# Designing a nanobody against a HicA family toxin

The target is a HicA family toxin of a type II toxin-antitoxin system, from an unclassified Coleofasciculus: MKVREVIKLIEEDGWYLARTRGSHRQFKHPTKSGLVTIAGKPSDDASTWHLKQHNDASSTQGTQGRRRRRVMRYAIVIEKLESNYSAYVPDLPGCVATGATLEEMEQQIKEAIAFHWDGLREEGLPIPEPTTLCEYVETC

The starting binder is a nanobody (VHH): DVQLQESGGGLVQAGGSLRLSCAASGSIFSLNYIGWWRQAPGKEREFVARILDGEDILLADSVKGRFTISIDSAENTLALQMNRLKPEDTAVYYCFAVLGDGYWGQGTQVTVSS

Structure prediction before any mutation:
Amino acid sequence: MKVREVIKLIEEDGWYLARTRGSHRQFKHPTKSGLVTIAGKPSDDASTWHLKQHNDASSTQGTQGRRRRRVMRYAIVIEKLESNYSAYVPDLPGCVATGATLEEMEQQIKEAIAFHWDGLREEGLPIPEPTTLCEYVETC
Amino acid sequence: DVQLQESGGGLVQAGGSLRLSCAASGSIFSLNYIGWWRQAPGKEREFVARILDGEDILLADSVKGRFTISIDSAENTLALQMNRLKPEDTAVYYCFAVLGDGYWGQGTQVTVSS
């Protein structure tokens, strides 16, 4: 699904574009908690099933407000799509990025995480702790 | 800051037409996103139409084929041409734009009578 179609999908569900930073777009909903941050060109391909789940999610709040000390590391999931890469952040629902190469993708998702984090702070929303781990398992 | 002012709302019979305008402070072409949302009494605000990055037009499925969105560069305004209006189009229509932050107009009432 193209990024422009993802934007259409969430706009039709009531999400409106609240902020931009370069090519990064951040959406709010009048009645749903959380944010959607999309970093990518409208013509890029994006994976959308995690956005569908975020769209249905209600607020459950975690009030920590705090970050862990030294290393704030979020796991990311990168998918190779037909024309580009797409990535999302399991512990930051609604945060997605696209990129033409893995290097560009990693830069894009890093900037998207920072922008998403800034948006959560501005809205007074809790910043989720990075609790997800991703592992590779060998098969024979 | 971007200031937005809607005009052109009013009462019209079903099947009729209205043209909404939204005047923007500063150049309308500097806006990353500009469009229209609407809110009927007792309902949530809903997307109508927008122009993304000055050229990518999207209309909601409920208005596609009936509404047209455009920019009048000479007047520095956003327009929404609404044709074949239905009673379900009755709402307050808001102009909305993004330039770093998002900005809403005050809204203009559109009422479509049966």

Residues are numbered sequentially along each chain, not by an antibody scheme. The target site spans a helix carrying R4, K8, E11 and E12, strands carrying Y16 through T20 and R25, and nearby loops. The nanobody meets it with all three CDRs and part of its framework.

Every structure and outcome here comes from computation, with no affinity measured. Each design makes swaps in the binder and is compared with the parent sequence, the best found so far.

## CDR1 and CDR3 along the target's strand

Is L52A/G100Q a predicted improvement or a regression? A regression. Alanine cannot pack on the target's R25 as L52 does, and the salt bridges from binder D53 to target R25 and binder D56 to target R4 disappear. Q100 keeps the backbone pairing with the target's T20 but loses glycine's additional hydrogen bond to it. Either swap could be responsible.

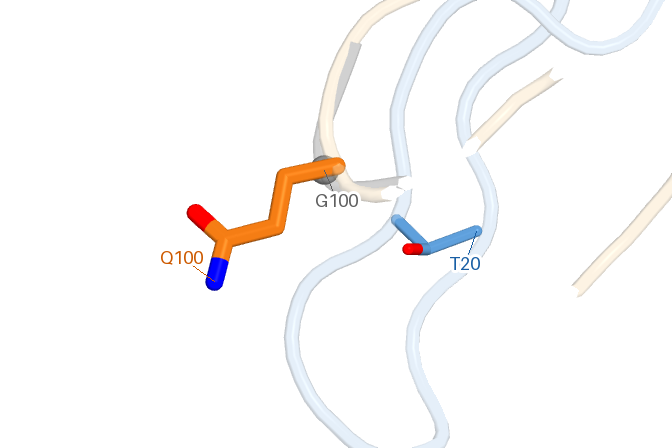
G100Q beside the target's T20, with the old side chain gray, the new one orange and target residues blue. Throughout, dashed lines are the polar contacts of just the one model drawn; the description keeps to bonds found in a majority of the models.

Does D101E impair predicted binding? No, it stays about the same. In CDR3, D101 only grazes the target's A18 and R19. The longer glutamate comes near the target's E122, a like charge, at no apparent cost. The parent sequence stays.

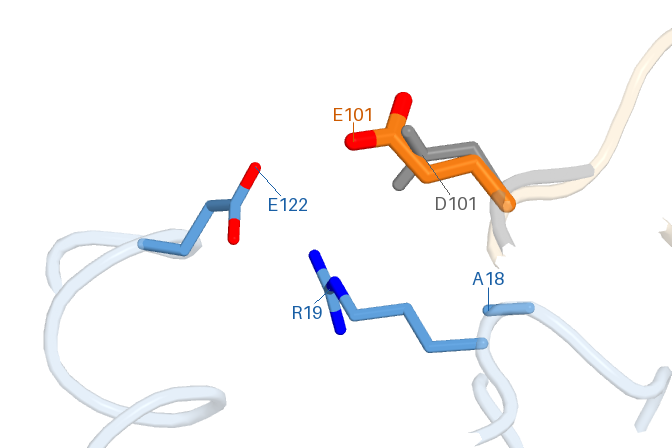
D101E with the target's A18, R19 and E122.

Would N32T/Y33F/G102N tighten or loosen the modelled grip? Loosen it. In CDR1, T32 gives up asparagine's hydrogen bond and packing with the target's T20. F33 still rests on the target's L17 but has no hydroxyl to bond with E11. N102 keeps the backbone bond to the target's A18 and adds packing there, while binder F96 leaves target Y16. The lost CDR1 bonds are plausible causes.

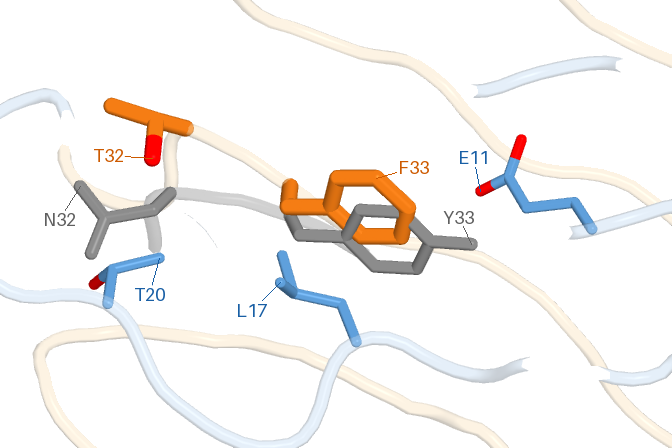
Y33F and N32T with the target's E11, L17 and T20.

After Y33R/L58V/D101Y, is the binder expected to attach better? No, far less well. In the parent sequence, Y33 engages the target's E11 and L17, and L58 lies against its K8. The variant has no reliable placement, so its contacts cannot tell us which swap does the damage.

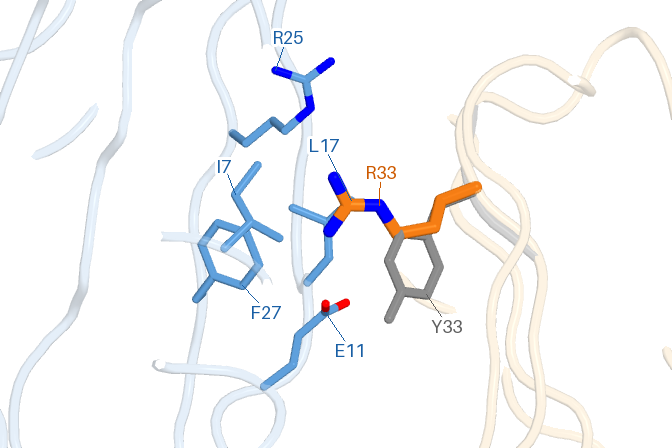
Y33R laid onto the earlier pose, with the target's I7, E11, L17, R25 and F27.

True or false: G100L/D101G strengthens predicted binding. False; it becomes much weaker, and the model cannot settle on a pose. The parent's G100 bonds to the target's T20 through its backbone. Moving the loop's flexible glycine along by one position may disturb that geometry, though neither swap is tested alone.

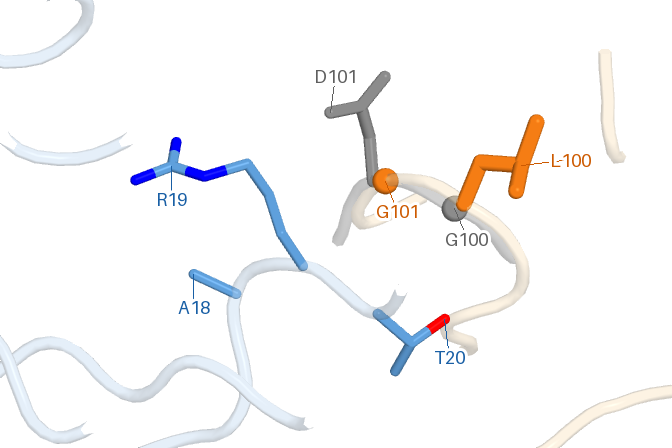
G100L and D101G with the target's A18, R19 and T20.

## CDR2 and the target's charged residues

Is D53K an improvement or a regression in modelled binding? A large regression. D53 forms a salt bridge with the target's R25, whereas K53 finds no lasting partner and the binder adopts a different pose. This single swap suggests that a positive charge is poorly suited to a position facing arginine.

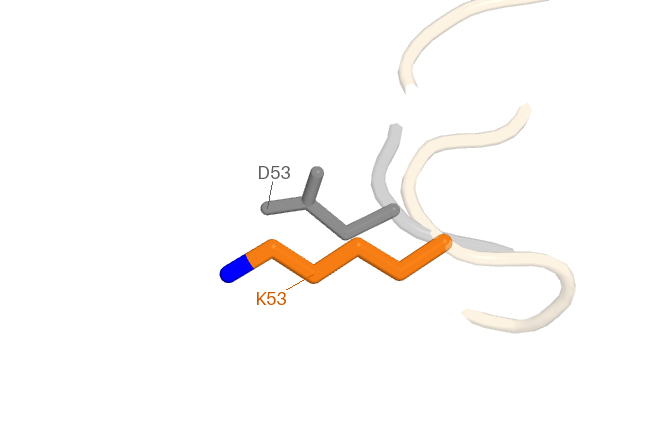
D53K, with the old binder laid onto the new pose and no target residue close enough to draw.

Is Y33F/R50K/D53N expected to impair binding? Yes, severely, and no dependable pose emerges. In the parent sequence, Y33 and R50 both hold the target's E11. Phenylalanine removes the hydroxyl, lysine changes the reach of the positive charge, and N53 neutralizes the partner of the target's R25. Weakening both polar sites together may be too much.

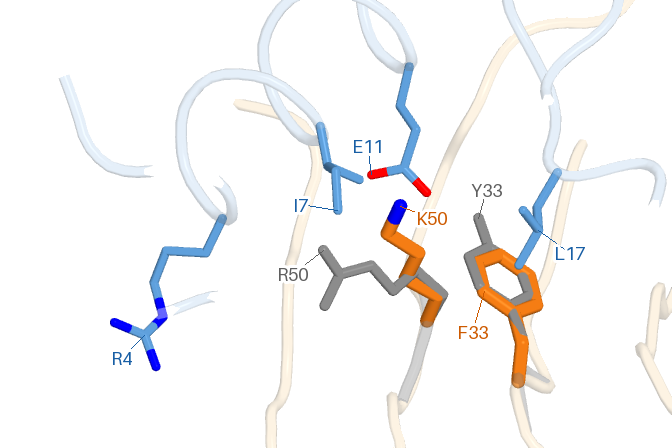
R50K and Y33F laid onto the earlier pose, with the target's R4, I7, E11 and L17.

Would Y33R/D56S/V98I tighten or loosen the predicted grip? Loosen it greatly. Besides replacing the tyrosine, this design removes the charge that pairs with the target's R4 and enlarges a valine nestled against its L17, R19 and T20. The resulting pose is too uncertain to separate these effects.

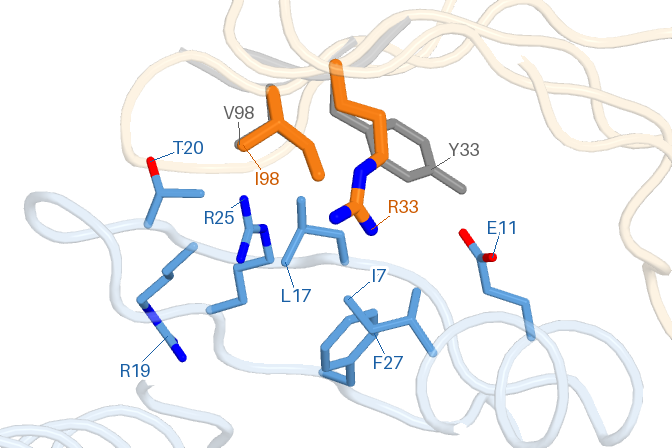
Y33R and V98I laid onto the earlier pose, with the target's I7, E11, L17, R19, T20, R25 and F27.

## The loops around the target's T20

Does the modelled binder attach better after G100D? Yes, it does. D100 keeps the backbone pairing with the target's T20, loses the additional hydrogen bond and gains no new partner. The contacts do not explain the gain, but position 100 evidently can accept a side chain. G100D enters the parent sequence.

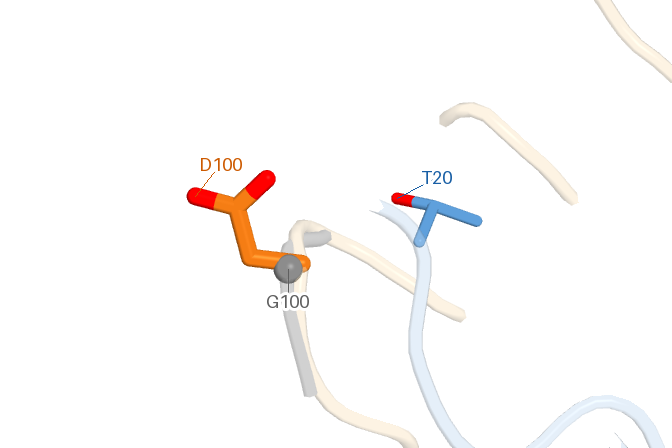
G100D beside the target's T20.

True or false: D53P/D101E strengthens computed binding. False; it gets weaker. Proline abandons the salt bridge with the target's R25, and E101 merely brushes its A18. Binder N32 gains packing on target T20, but binder Y33 lets go of E11 and binder W37 of G14. Since D101E alone was neutral earlier, proline is the likelier culprit.

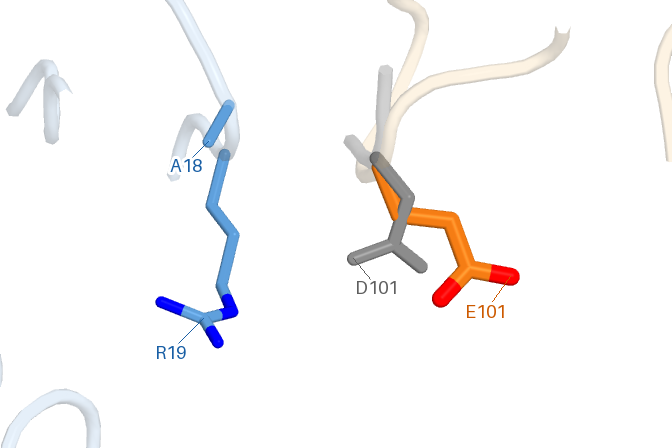
D101E with the target's A18 and R19.

In predicted binding, is N32D/L99R/D100G an improvement or a regression? An improvement. D32 keeps the hydrogen bond to the target's T20 and also packs against it. The restored G100 recovers its additional bond to that residue, although binder Y33 loses packing on target E11. Neither leucine nor arginine at 99 makes a lasting contact. A closer fit around T20 may help, but no swap can take sole credit. This becomes the parent sequence, with G100D undone.

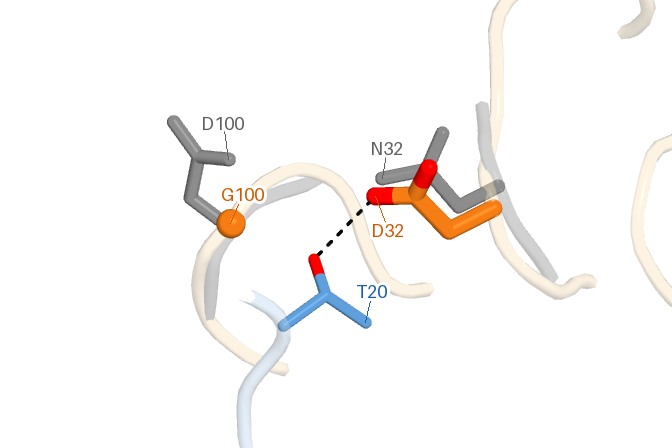
D100G and N32D beside the target's T20.

Does D32V/D101G impair modelled binding? Yes, badly. Valine's side chain cannot hydrogen-bond and scarcely reaches the target's T20. In this parent sequence D101 forms a salt bridge with the target's R19, which glycine cannot keep. The bridge from binder D53 to target R25 also goes, so the losses extend to all three CDRs.

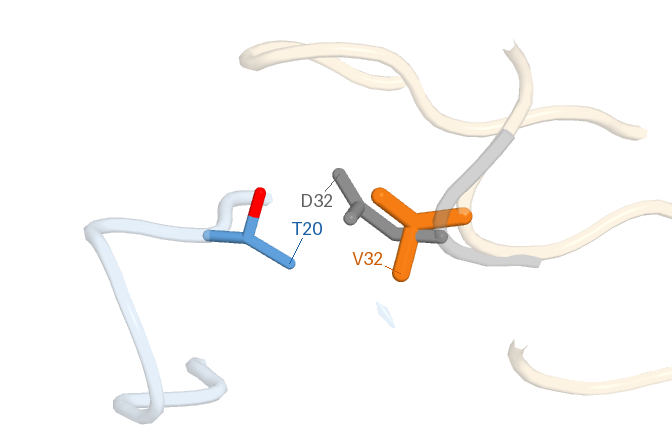
D32V beside the target's T20.

Would D32N/D53N/G100K be expected to tighten or loosen the grip? Loosen it sharply. N32 still bonds to the target's T20 but no longer packs on it, and K100 retains only the backbone pairing there. N53 loses hold of the target's R25. A new backbone bond from binder R99 to T20 does not compensate. Removing two acids and adding a lysine probably suits this arginine-rich surface poorly.

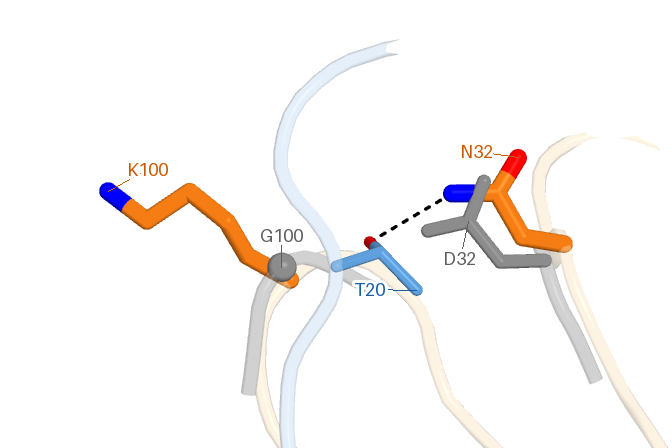
G100K and D32N beside the target's T20.

## The face against the target's E11 and L17

After R50H/F96H, is the binder predicted to attach better? Yes. H50 replaces arginine's salt bridge and packing with a hydrogen bond to the target's E11. H96 trades phenylalanine's packing on the target's Y16 and L17 for a hydrogen bond to the L17 backbone. Binder Y33, L52 and D56 gain packing on the target's E11, P42 and R4, respectively. The compact histidines may let the surfaces settle closer, though their separate contributions are unknown. Both join the parent sequence.

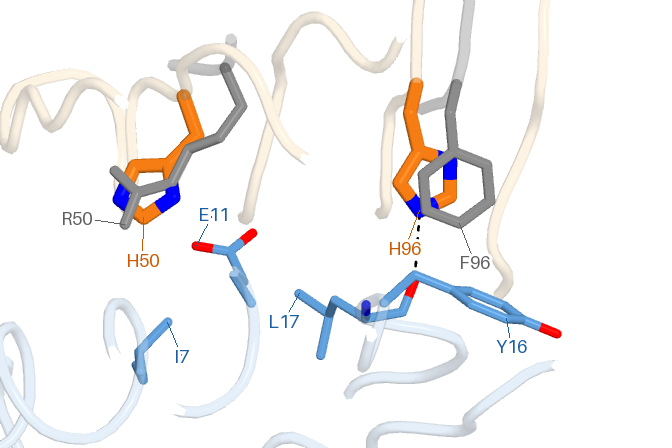
F96H and R50H with the target's I7, E11, Y16 and L17.

True or false: Y33R/H50S/D101G strengthens predicted binding. False; it is far weaker. R33 does form a salt bridge with the target's E11 and still packs on L17, but the short S50 hardly reaches E11. G101 only skims the target's A18. Binder L58 and V98 also lose their packing on the target's K8 and R19. A new salt bridge does not guarantee a better interface.

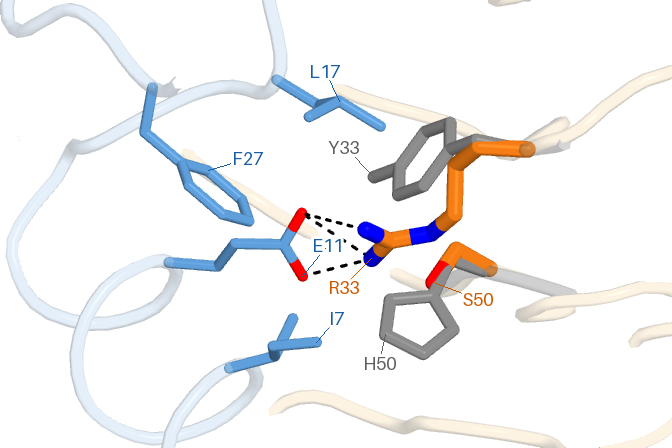
Y33R and H50S with the target's I7, E11, L17 and F27.

## What the target wants

The best design carries N32D/R50H/F96H/L99R. It has a confidently modelled interface and is predicted to bind far better than the starting nanobody.

Its sequence is: DVQLQESGGGLVQAGGSLRLSCAASGSIFSLDYIGWWRQAPGKEREFVAHILDGEDILLADSVKGRFTISIDSAENTLALQMNRLKPEDTAVYYCHAVRGDGYWGQGTQVTVSS

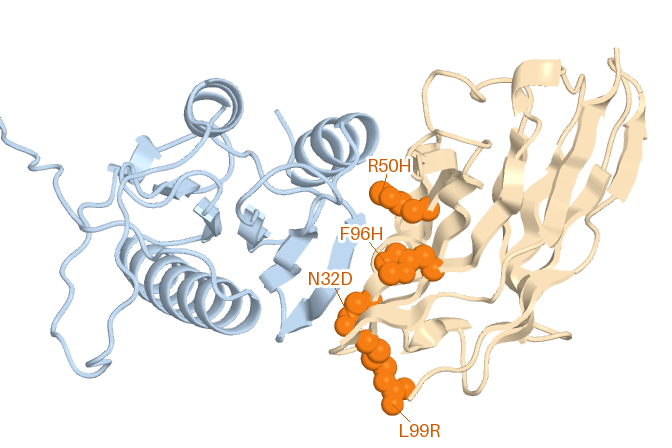
The final complex, with the target pale blue, the binder pale orange and side chains that differ from the start as orange spheres.

The predictions favor acidic binder residues opposite the target's arginines, with D53 facing R25 and D56 facing R4, flanked by leucines at 52 and 58. At the target's E11, they favor hydrogen-bonding rings, Y33 and H50.

Along the target's strand, the favored binder has a short polar D32 at T20, H96 bonding to the L17 backbone, and a compact V98 for packing. Its G100 and G102 pair backbone to backbone with T20 and A18, while framework W37 and W104 cover Y16. Aspartate also works at 100, and glutamate is tolerated at 101.

The clearest thing to avoid is a positive charge at binder position 53. The predictions also disfavor every design that removes that acid, replaces Y33, puts threonine or valine at 32, or puts glycine at 101, though these warnings rest on combined swaps.